# Editing a nanobody against an IS200/IS605 family transposase

The target is a bacterial IS200/IS605 family transposase: MAQDYRHSNTSVSLLNYHFVWIVRRRRKLLEGTVDDRLKALIYQAVKEIDCEVIALETHYDHVHLFVNTHPRLAPYQVMHKVKGFTAHALRAEYPWLKTKLPSLWTRSYFVSTAGNVSGDTIKRYVEEQKSR

The starting nanobody, numbered sequentially along its chain: QVQLQESGGGLVQAGGSLRLSCAASGSLSDDYFMGWYRQAPGKQREFVAISVTDSTIYAGSVKGRFTISRDNAKNTVYLQMNSLEPEDTAVYYCNVKDDNGEYWGQGTQVTVSA

Folding the sequences together gives this model.
Amino acid sequence: MAQDYRHSNTSVSLLNYHFVWIVRRRRKLLEGTVDDRLKALIYQAVKEIDCEVIALETHYDHVHLFVNTHPRLAPYQVMHKVKGFTAHALRAEYPWLKTKLPSLWTRSYFVSTAGNVSGDTIKRYVEEQKSR
Amino acid sequence: QVQLQESGGGLVQAGGSLRLSCAASGSLSDDYFMGWYRQAPGKQREFVAISVTDSTIYAGSVKGRFTISRDNAKNTVYLQMNSLEPEDTAVYYCNVKDDNGEYWGQGTQVTVSA
């Protein structure tokens, strides 16, 4: 991952993305133990693709994920893993999710490059949006 | 079929303000992103701002100067652009993403003179 990407250079190119995606039908399900478990599952999914969570915030019906990825992963691959893994596991652990919704997440997502920013800076940014 | 109508572009002096509007008509799913991208001549289209549920996200170059807001009852998004700079000159495109697809407006020209 952070190995020699370029044969003669000592620098390593790291990619930070900001992803945002929504609970199907904007249901406000990300609270309590469901929210706690979702966050743990996101950390696990990101680790399984050799990436690192920079910051993670949930807001009842949507998720903000800042993640450090390696350059061989396209954004859609990260989202496929994270959405697929979390939906499968949460619906197994909370079976009522299967009867309440046809899927946990929407198909769409937002992504942008985020640069190198601290988790505290990102967390403050998201919190400032809620107070507005 | 979803259709997007932008308005509010024009010519303004540096330091001035403009407000863009984008109204979506047609059948949107309940879960959608609305926002703004821009494209200056000879450059690739770049992200400006997006509204998702009760969160907003801004490109670094516009943060603190631009404010996105949304009226869900009207399926309309607004972009208040303050402290405009010549580098903000571009065609601004409204963008909507829902579960059925991604939709773009035809664009509105914003020109900021020195």

All structures and outcomes here are computed predictions, and none has been measured experimentally.

## Thr53Arg

Binder Thr53, in CDR2, touches target Arg26 and Asp61 and hydrogen-bonds to His62. Given Thr53Arg, the model expects essentially unaltered binding, so the starting design remains the running best.

The arginine forms a salt bridge with target Asp61 and a hydrogen bond to the Val23 backbone. It also sits near the positive target Arg26, and repulsion may cancel the benefit.

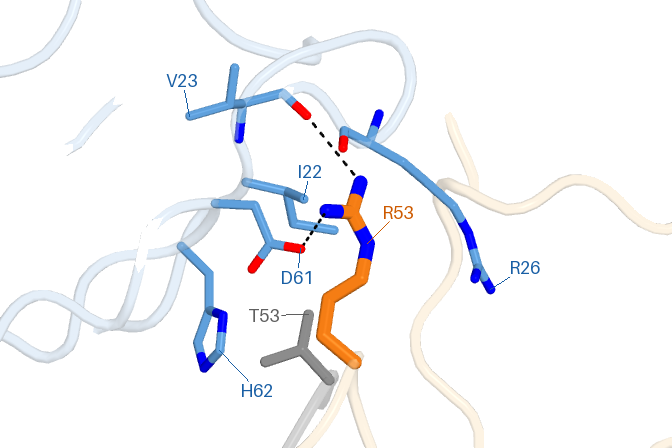
Thr53Arg beside target Val23, Arg26, Asp61 and His62, with the old side chain gray, the new one orange and target residues blue. These views use one predicted model apiece and draw its polar contacts as dashes; the text goes by what most predictions agree on, which may be fewer bonds.

## Asp30Tyr + Phe33Asn + Thr56Asn + Ile57Thr

In CDR1, Asp30 grazes target Arg26, while Phe33 lies against target Val20, Ile22, Ser108, Tyr109 and Phe110. In CDR2, the Thr56 backbone hydrogen-bonds to target Tyr125, and Ile57 contacts target His18, Val20, His64 and Phe110. The predicted outcome is a large loss of affinity.

The variant cannot be placed reliably. Putting polar groups against a largely hydrophobic patch is a plausible cause, though no edit is isolated.

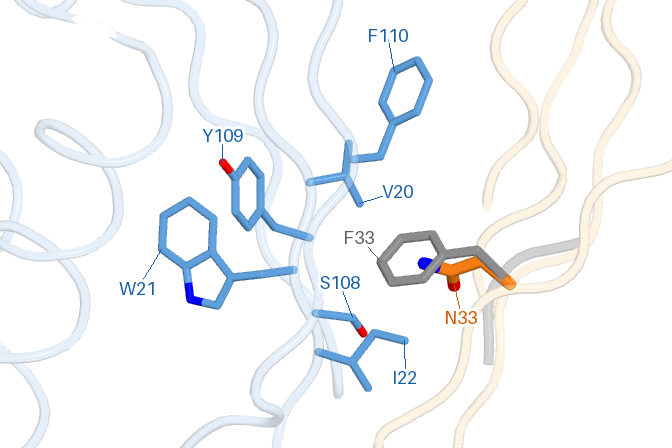
Phe33Asn overlaid on the earlier pose, near target Val20, Ile22 and Phe110.

## Ile57Lys

This edit changes only binder Ile57, which rests among target His18, Val20, His64 and Phe110. Ile57Lys is a large predicted loss for binding.

No dependable pose emerges. Lysine probably brings too much length, and a charge that is costly to bury among these rings and nonpolar groups.

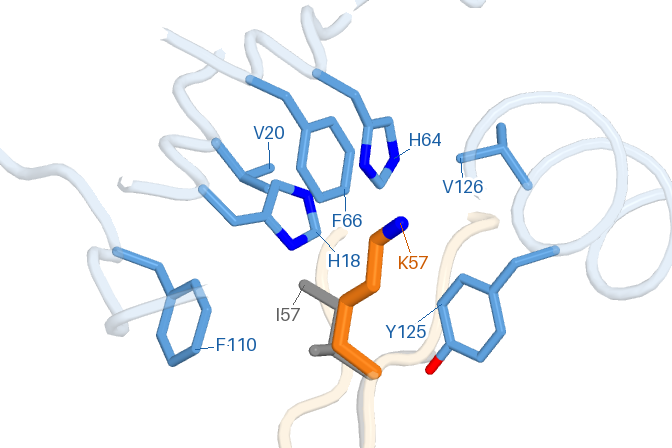
Ile57Lys overlaid on the earlier pose, near target His18, Val20, His64 and Phe110.

## Phe33Leu + Ser55Gly

Binder Phe33 covers the target patch around Ile22 and Phe110, and Ser55 in CDR2 hydrogen-bonds to target His62 and His64. With these edits, the binder is expected to bind far less strongly.

Its placement is uncertain. Leucine lacks the broad aromatic face and glycine lacks the hydroxyl, and either loss could be responsible.

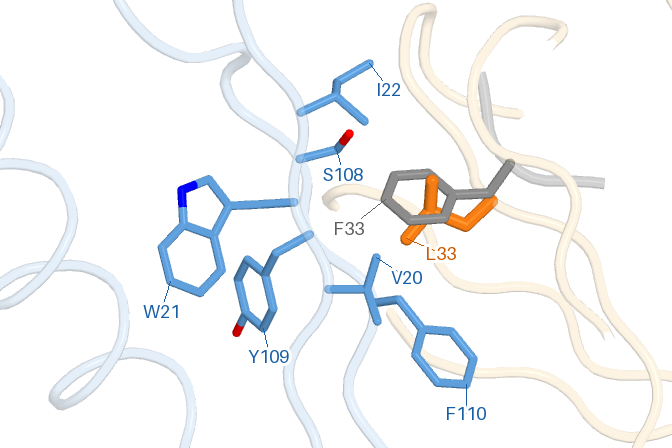
Phe33Leu near target Val20, Ile22, Tyr109 and Phe110.

## Asp30Trp + Asp31Glu + Asp54Tyr + Asp99Gly

Binder Asp30 brushes target Arg26, and Asp31 touches target Ile22, Arg26 and Thr106 and bonds to the Arg25 backbone. Asp54 lies near the like-charged target Asp61. Asp99, in CDR3, makes a salt bridge with target Arg24 and hydrogen bonds with Arg107. This form of the binder is predicted to grip far less tightly.

The model settles on no clear arrangement. Stripping negative charge from beside arginine-rich target loops may hurt, as may the added bulk.

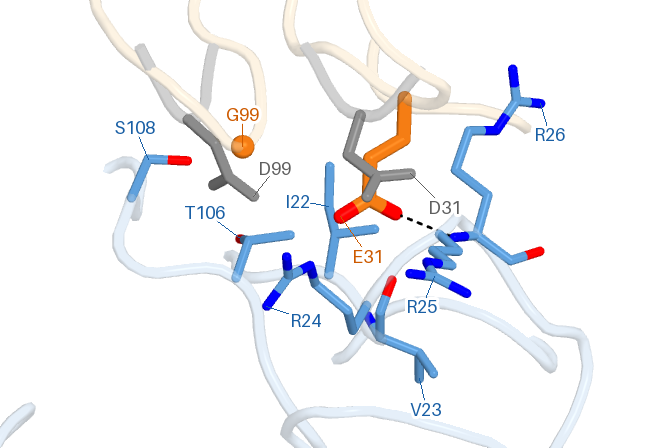
Asp31Glu and Asp99Gly near target Arg24, Arg25, Arg26 and Thr106.

## Asp99Arg

Binder Asp99 pairs with target Arg24, touches Thr106 and bonds to Arg107. Given Asp99Arg, the model expects diminished binding.

The new arginine meets only target Arg24, and the hydrogen bonds disappear. Attraction has become repulsion, which suggests that this position needs an acid.

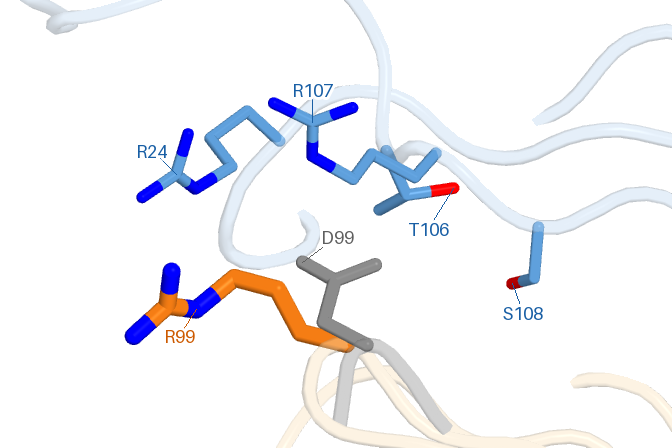
Asp99Arg near target Arg24, Thr106, Arg107 and Ser108.

## Asp31Asn + Phe33Ser + Tyr58Arg + Asp99Glu

Binder Asp31 and Phe33 flank target Ile22, the Tyr58 backbone bonds to target Tyr125, and Asp99 pairs with target Arg24. The predicted outcome is a loss of affinity.

The nanobody shifts to a different pose. Asn31 now meets target Tyr94, Ser33 bonds to target Asp36, Glu99 skims target Thr33, and Arg58 finds no lasting partner. Removing the Phe33 ring may release the original site, but the other edits could contribute.

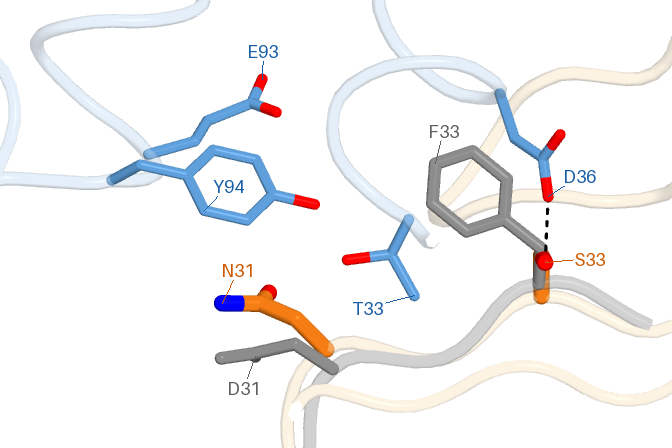
Phe33Ser and Asp31Asn, with the old binder overlaid on the new pose, near target Thr33, Asp36, Glu93 and Tyr94.

## Thr53Arg + Ile57Phe

Binder Thr53 bonds to target His62, and Ile57 fits between target His18, Val20, His64 and Phe110. The pair is a large predicted loss for binding.

No trustworthy pose is found. Since Thr53Arg alone is about neutral, the phenylalanine is the likely cause. Hydrophobicity is apparently not enough at position 57, where a ring may be too bulky.

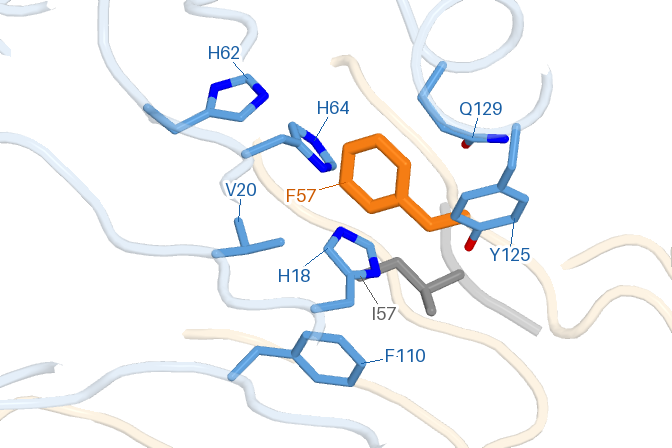
Ile57Phe near target His18, Val20, His64 and Phe110.

## Thr53Arg + Ile57Val

The same binder residues change: Thr53 beside target Asp61 and His62, and Ile57 against target His18, Val20, His64 and Phe110. With these edits, the binder is expected to bind more strongly, and the variant becomes the running best.

Arg53 makes its salt bridge with target Asp61 and bonds to the backbones of both Val23 and Asp61. Val57 keeps only target His18 and Phe110. Comparison with Thr53Arg alone points to the valine, at least alongside arginine. Its smaller nonpolar side chain may let CDR2 settle more comfortably.

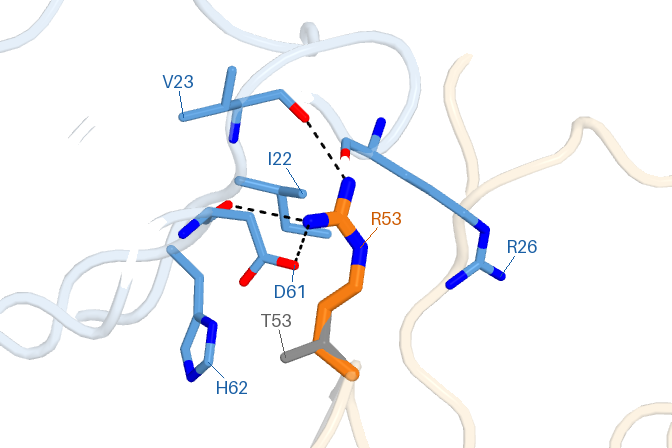
Thr53Arg near target Ile22, Val23, Arg26, Asp61 and His62.

## Ser55Asn + Thr56Leu + Tyr58Ala + Asp99Ser

In the running best, Ser55 hydrogen-bonds to target His62 and His64, Thr56 to target Gln129, and the Tyr58 backbone to target Tyr125. Asp99 pairs with target Arg24. This form is predicted to grip much less tightly.

The model cannot dock it convincingly. Serine at 99 cannot form the salt bridge, and asparagine may fit poorly between the histidines, but these effects cannot be separated.

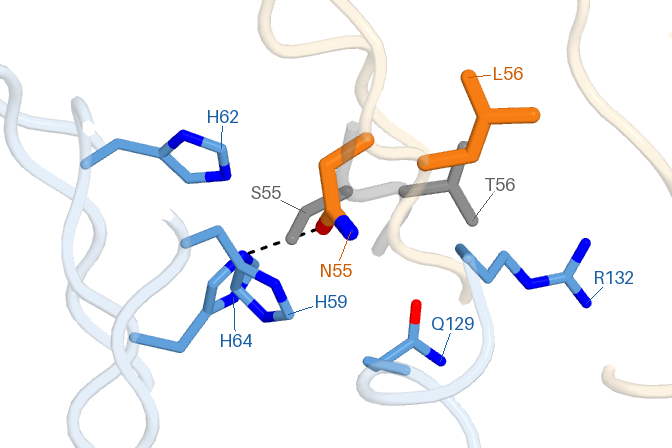
Ser55Asn and Thr56Leu near target His59, His62, His64 and Gln129.

## Ile50Leu

Binder Ile50, in CDR2, rests against target Phe110. Given Ile50Leu, the model expects improved binding, and the edit joins the running best.

Leucine touches the same ring, while binder Asp31 picks up contacts with target Arg24, Thr106 and the Arg25 backbone. Different branching may seat the nanobody better, though the local contact does not explain the gain.

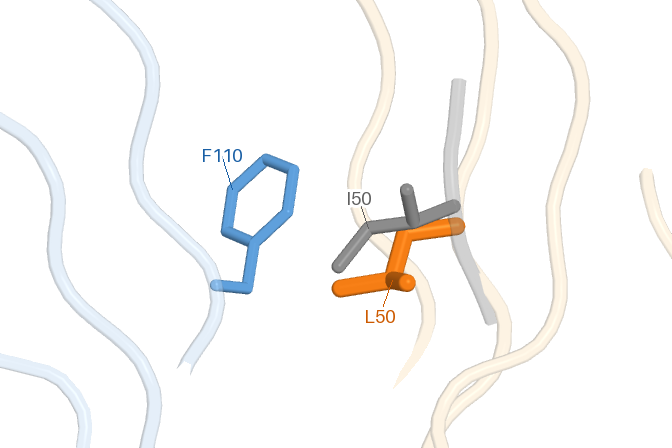
Ile50Leu beside target Phe110.

## Phe33Tyr + Asp99Asn

Binder Phe33 spans target Val20, Ile22 and Ser108 through Phe110. Asp99 pairs with target Arg24 and engages Thr106, Arg107 and Ser108. The predicted outcome is a large loss of affinity.

Tyr33 gains a hydrogen bond to the target Ser108 backbone but loses Val20. Asn99 keeps only a bond to the target Arg107 backbone. The missing salt bridge is a likely contributor, although the tyrosine hydroxyl may also disturb the fit.

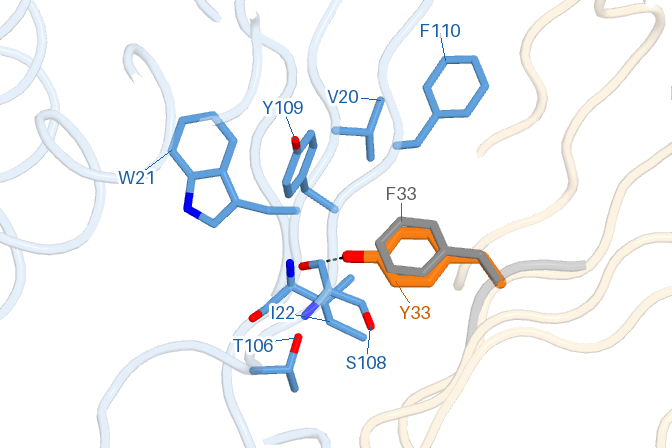
Phe33Tyr near target Val20, Ile22, Ser108 and Phe110.

## Tyr32Asn + Asp99Glu

Binder Tyr32, in CDR1, only grazes target Ile22, while Asp99 holds target Arg24 and the loop around Arg107. The pair is predicted to be roughly binding-neutral, and the running best stands.

Asn32 has no persistent partner, and binder Asp31 loses its recent gains. Glu99 preserves the salt bridge and the bond to the target Arg107 backbone, suggesting that charge matters more here than exact length.

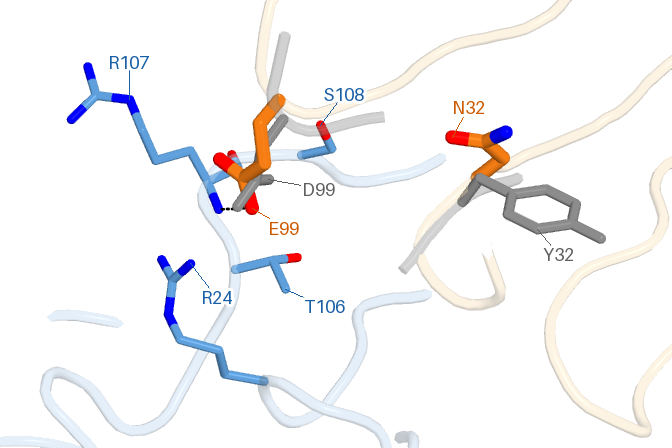
Asp99Glu and Tyr32Asn, shown with target Arg24, Thr106, Arg107 and Ser108.

## Thr56Leu + Tyr58Val + Asp98Glu + Asn100Asp

Binder Thr56 and Tyr58 use their backbones to bond to target Gln129 and Tyr125, respectively. In CDR3, Asp98 brushes target Ser108, and Asn100 has no consistent contact. With these edits, the binder is expected to bind more strongly, and all four enter the running best.

Both backbone bonds survive, and Glu98 remains peripheral. Leu56 adds contact with target Ser131, and Asp100 forms a salt bridge with target Arg107. Elsewhere, binder Phe47 reaches target Ser112, while Val57 leaves target Phe110. The extra packing and charge pairing are plausible reasons, but no single edit can be credited.

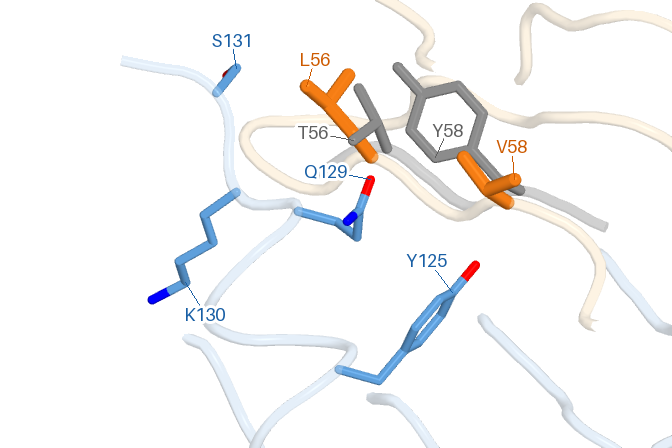
Thr56Leu and Tyr58Val near target Tyr125, Gln129, Lys130 and Ser131.

## Asp54Gly + Leu56Ala

Binder Asp54 now bonds through its backbone to target Ser131. Leu56 lies against that serine and shares a backbone hydrogen bond with target Gln129. This form is predicted to grip far less tightly, so neither edit is kept.

Gly54 and Ala56 make only glancing contacts, and their backbone bonds vanish. Gains elsewhere, including a salt bridge from binder Asp99 to target Arg107, do not compensate. Glycine's flexibility and alanine's reduced surface may loosen CDR2 from the target's C-terminal tail.

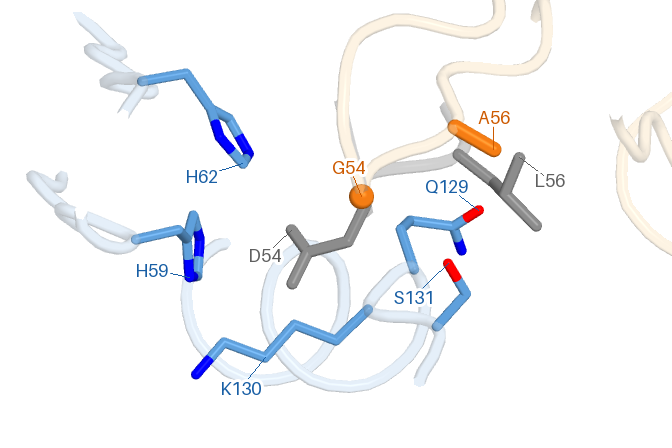
Asp54Gly and Leu56Ala near target His62, Gln129, Lys130 and Ser131.

## The resulting design

The best design overall carries Ile50Leu + Thr53Arg + Thr56Leu + Ile57Val + Tyr58Val + Asp98Glu + Asn100Asp. It has a confidently modelled interface and is predicted to bind far better than the starting nanobody.

Its sequence is: QVQLQESGGGLVQAGGSLRLSCAASGSLSDDYFMGWYRQAPGKQREFVALSVRDSLVVAGSVKGRFTISRDNAKNTVYLQMNSLEPEDTAVYYCNVKEDDGEYWGQGTQVTVSA

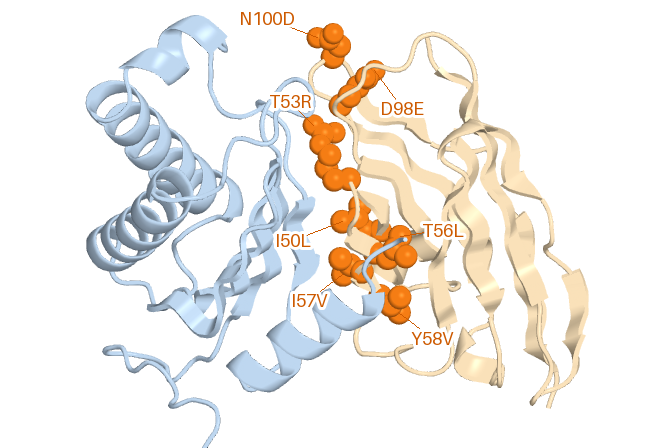
The whole final complex, with the target pale blue, the binder pale orange and side chains that differ from the start as orange spheres.

## What this target wants from a binder

The predictions favor a close nonpolar fit over the target's Val20, Ile22 and Phe110 patch, supplied by binder Phe33, Phe47 and Leu50. Every variant replacing Phe33 fares worse, though each carries other edits too. Position 57, beside target His18, favors a compact aliphatic side chain, with valine preferred when paired with Arg53.

Around this core, the predictions favor acids facing the target's arginines: aspartate or glutamate at binder position 99 for Arg24, and possibly Asp100 for Arg107. Binder Asp31 contacts the same basic loop as Asp99. In CDR2, they favor Arg53 against target Asp61, Ser55 between target His62 and His64, and backbone bonds from positions 54, 56 and 58 to target Ser131, Gln129 and Tyr125.

The changes the predictions disfavor are lysine or a bulky ring at 57, a positive or neutral residue at 99, and trimming 54 and 56 together to glycine and alanine.